# Side-chain swaps in a nanobody against an actinomycete aldehyde dehydrogenase family protein

The target was an aldehyde dehydrogenase family protein from Actinomycetes, possibly a single domain of it: MTAVVDFPVIDPVQRFIAETKGLLIGGEWRPAQSGRTFPTHDPASGEKITDVAHGTAADIDLAVAAARRAYDGPWSRFTPSQRQSLLWKVGDALLARAKEFGQLESIDNGKSAAIAEGVDVVWAANVFHYYAGWATK

The starting binder was a nanobody (VHH) of 116 residues: EVQLVESGGGQVETGGSLRLSCQASGSIDDIQQVAWFRQRPGKEREFVATIYISVDWPTYGSSVKGRFTISRDNAKSTVYLQMNSLKPEDTAVYYCYALKFFEESWGQGTQVTVSS

Predicted starting complex, target first:
Amino acid sequence: MTAVVDFPVIDPVQRFIAETKGLLIGGEWRPAQSGRTFPTHDPASGEKITDVAHGTAADIDLAVAAARRAYDGPWSRFTPSQRQSLLWKVGDALLARAKEFGQLESIDNGKSAAIAEGVDVVWAANVFHYYAGWATK
Amino acid sequence: EVQLVESGGGQVETGGSLRLSCQASGSIDDIQQVAWFRQRPGKEREFVATIYISVDWPTYGSSVKGRFTISRDNAKSTVYLQMNSLKPEDTAVYYCYALKFFEESWGQGTQVTVSS
Repeated sequence: MTAVVDFPVIDPVQRFIAETKGLLIGGEWRPAQSGRTFPTHDPASGEKITDVAHGTAADIDLAVAAARRAYDGPWSRFTPSQRQSLLWKVGDALLARAKEFGQLESIDNGKSAAIAEGVDVVWAANVFHYYAGWATK
Repeated sequence: EVQLVESGGGQVETGGSLRLSCQASGSIDDIQQVAWFRQRPGKEREFVATIYISVDWPTYGSSVKGRFTISRDNAKSTVYLQMNSLKPEDTAVYYCYALKFFEESWGQGTQVTVSS
């Protein structure tokens, strides 16, 4: 893999981009039902980064069904305090891995890794923390 | 249009402290986020610290967490970066950054030099 970036790629990012990417459905990674993939490319060099599962309507139906099961099941049984805690933990997890997410964003779209980390990822985390406070209202 | 002016840079020995200031002027209403970035010699610009104005939530890069503190003084339209326990690897030009909707603004930078 020859990414055109101006920063040393950290190990978790290197491992992540080295593998074919599946679909995350029901908490598990899986290939598209068709078995098809398509390549994703470094926007600067044009070189291939990895293959990504080529999802279709059937895969989307599975994903939506899994989301509905979670919504009607475990999520519906959480107390307001438990929902606040979960959303807050999502924000914390983003911040704990902000450099990782910043590098992934930069590799995928060519944006500065520093800006992706300090602006985009931090903002996403703050949104989760903000709306976590609304779970108990 | 937002204008940012950094100050407070200088030379300090290892273990010392400095406080950087970033004063904002112009159309400063609705600034969402102010951040500090730095660029060490021969390196890419890196994230240091940020504060989200509406909720007063600071966030820090891993290399400075526990040593640096970002804060704000709304009356002076100023954001501060308190840098404690400074190390030679903190030597860099420090830049202030502000985000207002999709409009980015950068300061001109202030040099911090930490001698061993």

Residues are numbered sequentially along each chain, not by an antibody scheme. The structures and the effect of every swap were computed rather than measured.

The site lay mainly on a helical stretch of the target, from Ala114 to His129. From the binder's framework, Phe37 covered target Ala114 and Ile115, Trp106 also met Ile115, and Phe47 lay against Glu117 and Gly118. The binder's CDR1 and CDR3 reached target Gly118 and Val119, while CDR2 covered the part from Val122 onward. Off to one side, binder Glu44 touched target Phe7 and sat near the like charge of Asp6.

Each candidate was built on the incumbent, the best design up to that point, and compared with it.

## Tryptophan in place of Leu99

Binder Leu99, in CDR3, only grazed target Val119. With tryptophan there, the interface was predicted to become weaker, and the starting design stayed. The candidate could not be placed on the target with confidence, so its contacts offered no explanation, though an indole may simply have been too bulky.

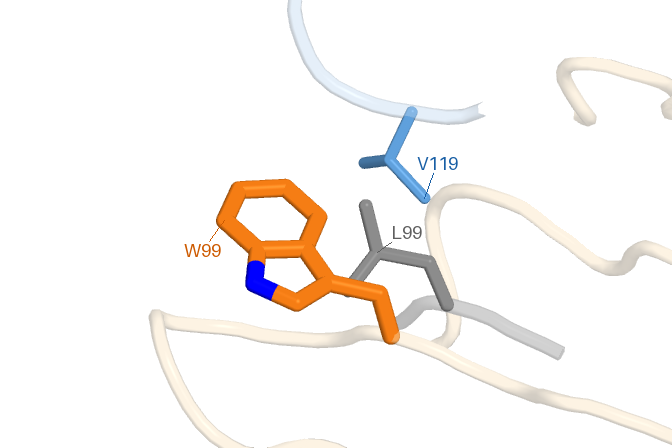
Tryptophan in place of binder Leu99 beside target Val119, with the old side chain gray, the new one orange and the target blue. The close-ups each come from a single predicted structure, whose polar contacts are dashed; a bond that most other predictions lack is treated as absent in the text.

## Lysine in place of Tyr52

Binder Tyr52, in CDR2, rested against target Trp123. In comparison to the incumbent, the binder carrying lysine showed a loss of predicted affinity and was dropped. No reliable binding geometry emerged. A charged amine was probably a poor partner for the largely nonpolar surface around that tryptophan.

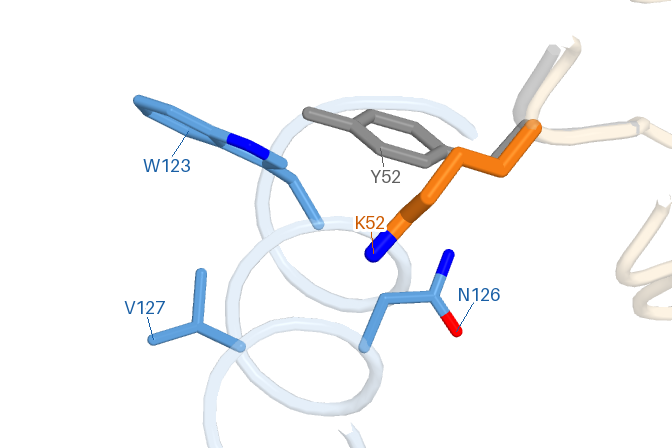
Lysine in place of binder Tyr52, laid onto the incumbent's pose, with target Trp123, Asn126 and Val127.

## Isoleucine in place of Thr59, aspartate in place of Glu104

Binder Thr59, in CDR2, sat against target Val122, and binder Glu104, in CDR3, brushed target Ile115. Judged against the incumbent, the two swaps diminished modelled binding, and neither was kept. The binder's position became uncertain. One swap removed a hydroxyl and the other shortened an acidic side chain, but this candidate could not separate their effects.

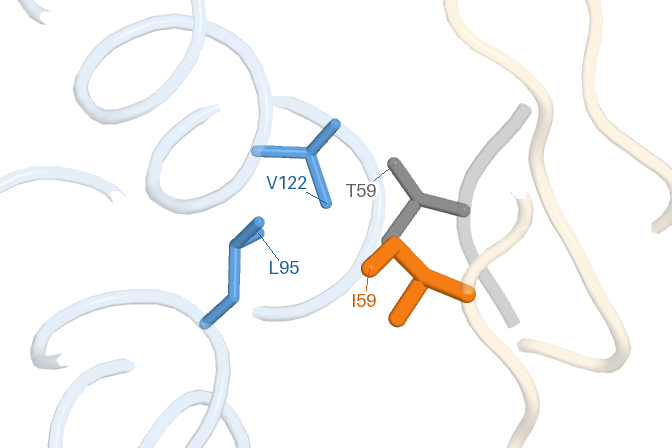
Isoleucine in place of binder Thr59, with target Leu95 and Val122.

## Leucine in place of Gln33

Binder Gln33, in CDR1, made a hydrogen bond to the backbone of target Gly118. The calculation for leucine suggested essentially unchanged binding, so the incumbent kept its glutamine.

Leu33 settled against target Val119, and binder Thr50 took over hydrogen bonding to the Gly118 backbone. Binder Gln32 and Leu99 also came into contact with target Trp123. The new interactions seem to have roughly repaid the one given up.

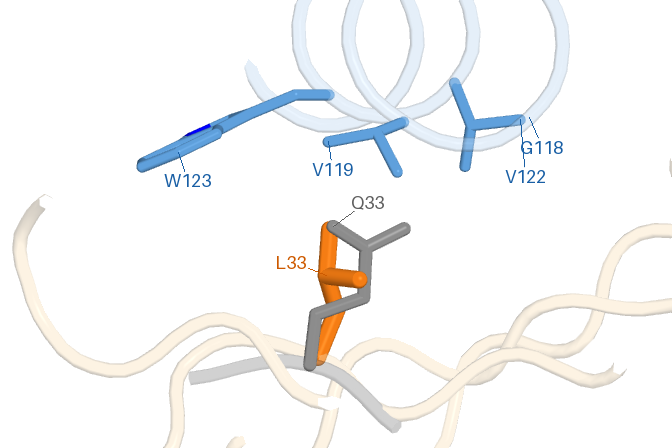
Leucine in place of binder Gln33, with target Gly118, Val119, Val122 and Trp123.

## Glutamate in place of Tyr97

Binder Tyr97, in CDR3, leaned on target Val119. Predicted binding for the glutamate candidate fell far below that of the incumbent, which stayed. No convincing complex formed. The likely trouble was trading a broad ring for a carboxylate, which is costly to strip of water and gets nothing back from a valine.

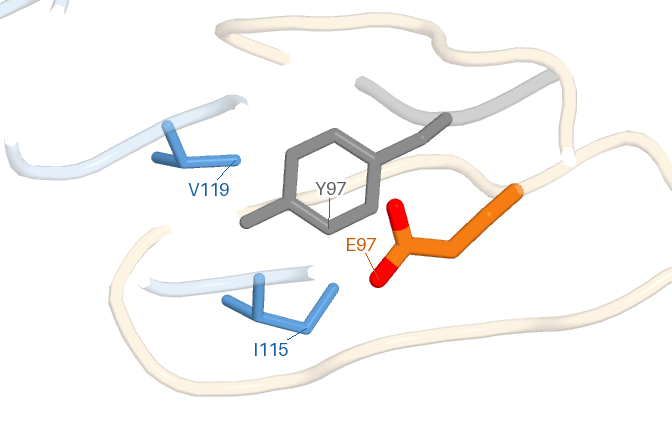
Glutamate in place of binder Tyr97, with target Ile115 and Val119.

## Phenylalanine in place of Tyr97, serine in place of Leu99

Both of these binder CDR3 residues met target Val119, Tyr97 closely and Leu99 marginally. Under the paired swaps, the interface was expected to weaken, and the candidate was set aside. Its placement was too doubtful to read contacts from. Losing the tyrosine hydroxyl, losing the leucine's nonpolar bulk, or both could have been responsible.

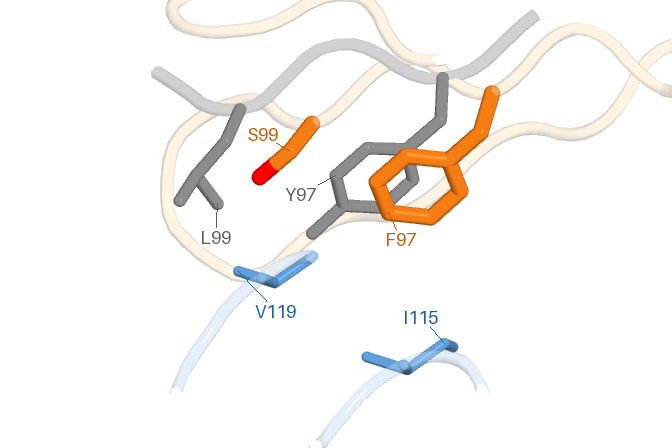
Phenylalanine in place of binder Tyr97 and serine in place of Leu99, with target Ile115 and Val119.

## Serine in place of Asp30

Binder Asp30, in CDR1, had no lasting contact with the target. Compared with the incumbent, the binder carrying serine showed about the same computed affinity and was not adopted.

Ser30 found no steady partner either. Elsewhere, binder Phe47 reached target Val122, binder Thr59 hydrogen-bonded to target Asn126, and binder Tyr97 met target Ile115. Extra contacts in a model evidently did not guarantee a better design.

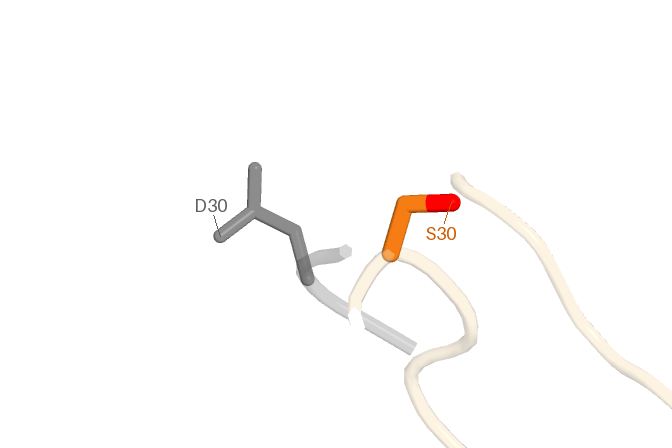
Serine in place of binder Asp30, with no target residue near enough to be drawn.

## Asparagine in place of Gln33

This swap shortened the binder side chain that hydrogen-bonded to the backbone of target Gly118. Judged against the incumbent, asparagine greatly diminished predicted binding, and glutamine stayed. The candidate had no well-defined position on the target.

Asparagine may have been too short to make the bond while still leaving a polar amide in the interface. Leucine had also given up that bond, but it offered nonpolar contact in exchange.

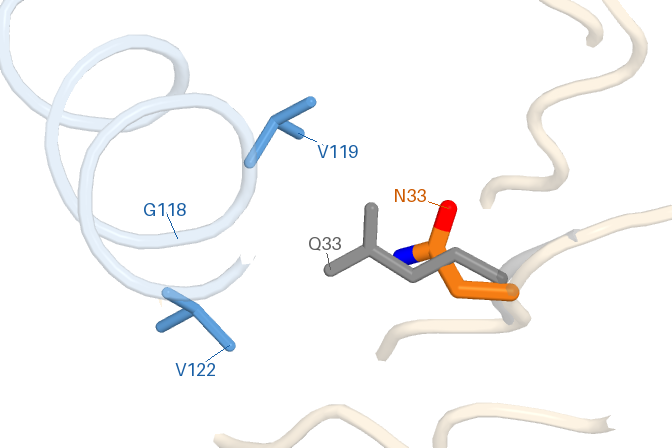
Asparagine in place of binder Gln33, laid onto the incumbent's pose, with target Gly118, Val119 and Val122.

## Isoleucine in place of Thr59

The swap at binder Thr59, which touched target Val122, now came alone. Modelling suggested poorer binding, and threonine was retained. Again no dependable arrangement appeared, so this swap did harm without any change at binder Glu104. Isoleucine would ordinarily suit a valine neighbour, but the position may have needed threonine's smaller size or its hydroxyl.

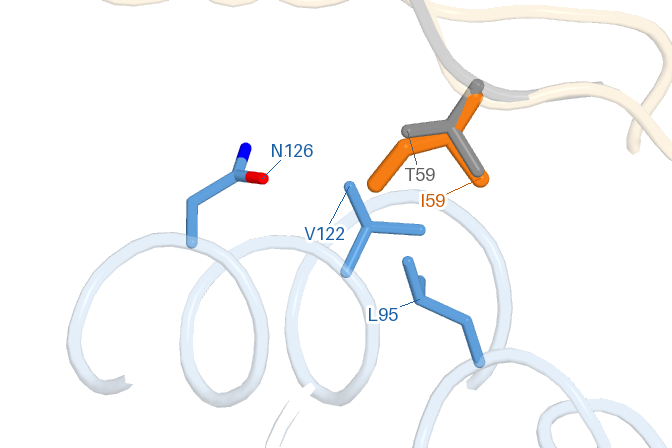
Isoleucine in place of binder Thr59, laid onto the incumbent's pose, with target Leu95, Val122 and Asn126.

## Isoleucine in place of Thr50

Binder Thr50, in CDR2, also lay against target Val122. For the isoleucine candidate, computed binding showed a large loss, leaving the incumbent in place. The complex was too uncertain to interpret. Thr50 sat close enough to the target helix to bond to its backbone in the Leu33 candidate, so a larger side chain with no hydroxyl plausibly spoiled a close fit.

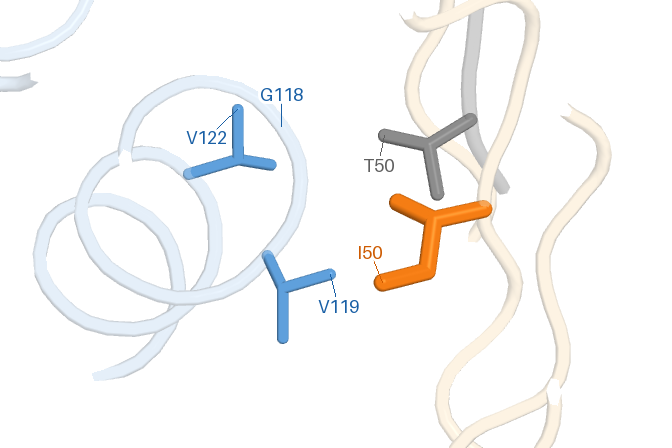
Isoleucine in place of binder Thr50, with target Gly118, Val119 and Val122.

## Proline in place of Tyr52

Here the binder gave up the tyrosine that rested on target Trp123. With proline, the interface was predicted to become much weaker, and the swap was discarded. The binder found no trustworthy seat. Proline restricts the backbone and lacks an amide hydrogen, so it may have distorted CDR2 as well as shortening its reach.

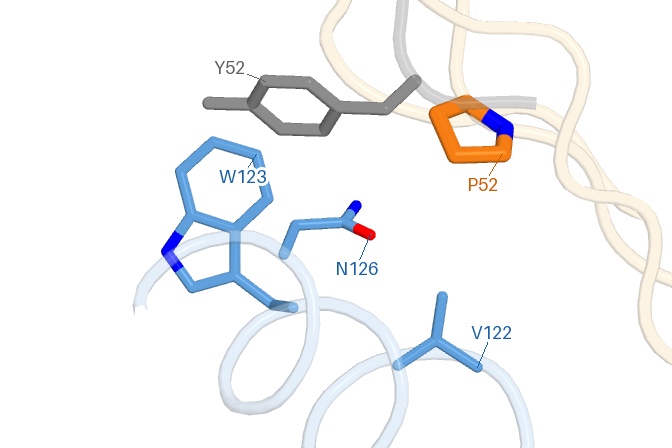
Proline in place of binder Tyr52, with target Val122, Trp123 and Asn126.

## Leucine in place of Gln33, methionine in place of Trp57

Binder Gln33 bonded to the backbone of target Gly118, while binder Trp57, in CDR2, spread over target Trp88, Asn126 and His129. In comparison to the incumbent, the binder carrying both swaps showed a gain in predicted affinity, and it became the new incumbent.

The earlier leucine pattern returned: binder Leu33 met target Val119, binder Thr50 bonded to the Gly118 backbone, and binder Gln32 and Leu99 touched target Trp123. Met57 only skimmed target Asn126 and His129.

Since leucine alone had been neutral, methionine appeared to supply the gain, at least in the company of Leu33. Its reduced contact did not explain why. Perhaps a slimmer, flexible side chain let the rest of the interface seat better.

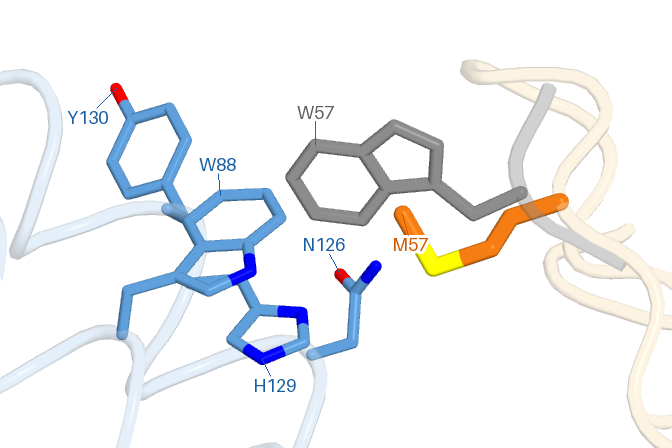
Methionine in place of binder Trp57, with target Trp88, Asn126, His129 and Tyr130.

## Aspartate in place of Thr50

In the new incumbent, binder Thr50 both touched target Val122 and hydrogen-bonded to the Gly118 backbone. Judged against that design, aspartate sharply diminished modelled binding and was rejected. No credible pose remained.

A charged aspartate cannot donate a hydrogen bond as threonine does, and it has no methyl to offer the valine. Together with the isoleucine result, this pointed to a need for a small, neutral residue with a hydroxyl.

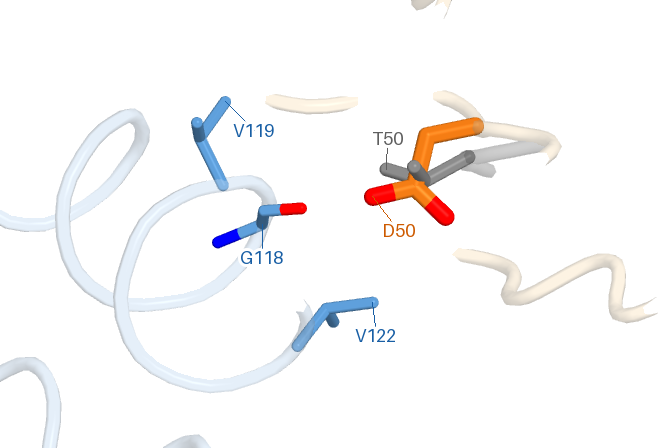
Aspartate in place of binder Thr50, with target Gly118, Val119 and Val122.

## Phenylalanine in place of Leu33

Binder Leu33 now nestled against target Val119. The prediction for phenylalanine suggested poorer binding, so leucine stayed. The candidate's orientation was unresolved. Being nonpolar was apparently not enough here, and a rigid ring probably exceeded the space that glutamine and leucine could both occupy.

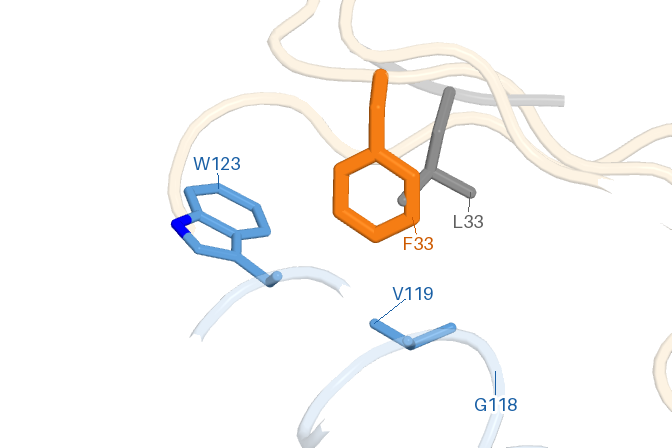
Phenylalanine in place of binder Leu33, with target Gly118, Val119 and Trp123.

## Leucine in place of Tyr52

In this incumbent, binder Tyr52 lay against target Asn126 rather than Trp123. Predicted binding for the leucine candidate came out ahead, and it took over as incumbent, carrying Leu33 and Met57 with it.

Leu52 touched target Val122 and Trp123 as well as Asn126, although binder Leu99 lost its contact with Trp123. A compact, branched hydrocarbon probably fitted between these neighbouring helical turns better than the long, flat tyrosine, without lysine's charge or proline's backbone constraint.

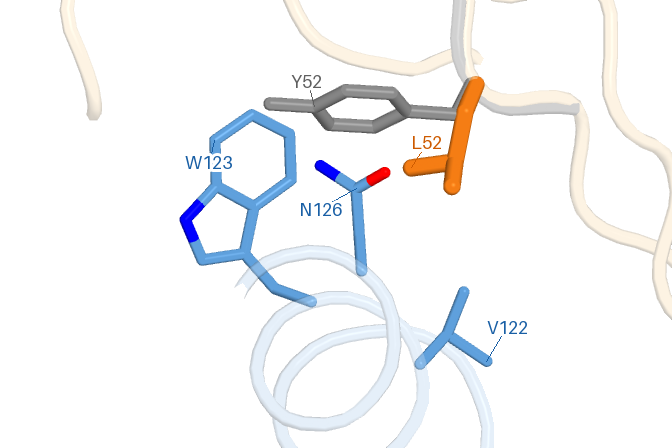
Leucine in place of binder Tyr52, with target Val122, Trp123 and Asn126.

## Aspartate in place of Gln32, leucine in place of Phe102

Binder Gln32, in CDR1, and Phe102, in CDR3, both contacted target Trp123. Under these swaps, the modelled interface became neither clearly stronger nor weaker, and the incumbent held. Asp32 still met Trp123, whereas Leu102 had no persistent partner. Either the phenylalanine contact was worth little or the two swaps offset each other.

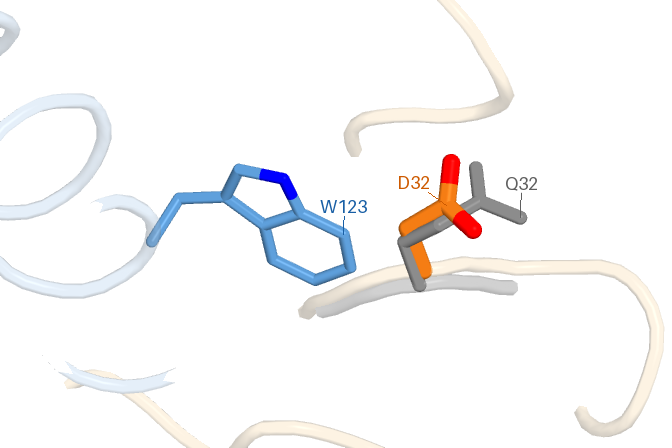
Aspartate in place of binder Gln32, with target Trp123.

## Aspartate in place of Gln32

This candidate changed only binder Gln32, leaving Phe102 as the other neighbour of target Trp123. Compared with the incumbent, it showed no real change in expected affinity and was not carried forward. Asp32 again kept the contact, suggesting a position exposed enough to tolerate charge. With aspartate neutral alone, the swap at binder Phe102 had probably mattered little too.

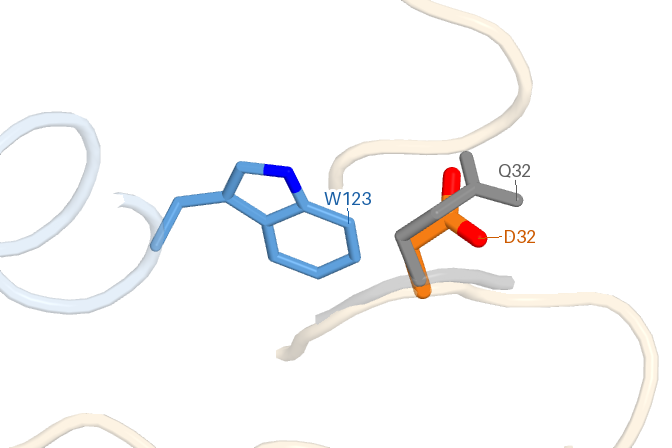
Aspartate in place of binder Gln32 as a single swap, beside target Trp123.

## Serine in place of Val55

Binder Val55, in CDR2, made only glancing contact with target Asn126. Judged against the incumbent, serine conferred improved predicted binding and was kept.

Ser55 made no consistent contact with the target, so the contacts did not account for the gain. A small polar residue may have better suited the solvent-facing rim or the shape of the loop.

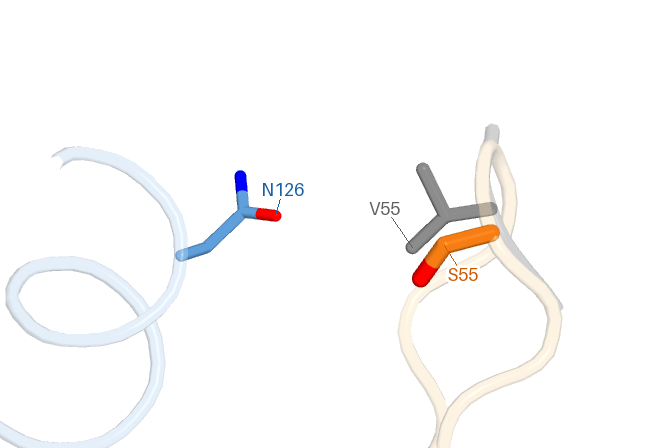
Serine in place of binder Val55, with target Asn126.

## The final design

The best design overall had leucine in place of Gln33, leucine in place of Tyr52, serine in place of Val55 and methionine in place of Trp57. It was predicted to bind far better than the starting nanobody, although confidence in its modelled interface was only moderate.

Its sequence was: EVQLVESGGGQVETGGSLRLSCQASGSIDDIQLVAWFRQRPGKEREFVATILISSDMPTYGSSVKGRFTISRDNAKSTVYLQMNSLKPEDTAVYYCYALKFFEESWGQGTQVTVSS

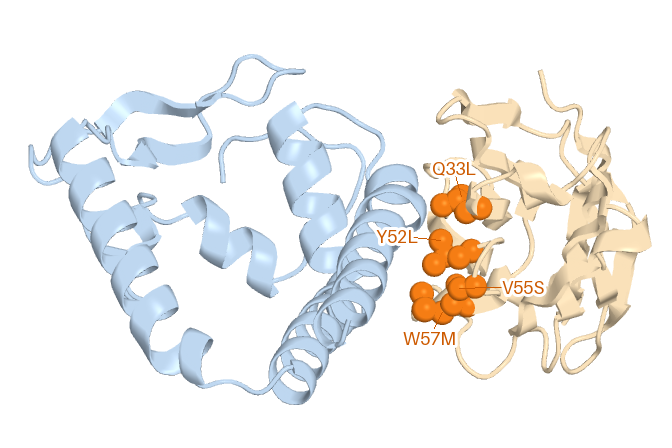
The whole final complex, with the target pale blue, the binder pale orange and the side chains that differ from the start as orange spheres.

## What this target wants from a binder

The predictions favored a close-fitting, mostly nonpolar face along the target's helical stretch. At its centre they preferred medium aliphatic side chains, with binder Leu52 against target Val122, Trp123 and Asn126, and binder Leu33 against target Val119. Leu33 alone only matched glutamine, and its gain came together with Met57.

They also favored keeping binder Thr50, which hydrogen-bonded to the target's Gly118 backbone, along with binder Thr59 on target Val122 and binder Tyr97 on target Val119. The binder's framework aromatics Phe37, Phe47 and Trp106 covered target Ala114, Ile115, Glu117 and Gly118, but were never varied. At the rim, the predictions preferred smaller side chains, serine at binder position 55 and methionine at 57, while positions 30, 32 and probably 102 tolerated the swaps tried.

The predictions argued against charge at binder positions 50, 52 and 97, extra bulk at 33, 50, 59 and 99, a shortened amide at 33, and proline at 52. Even on this largely nonpolar site, they rewarded side chains of suitable size and shape more than added hydrophobicity.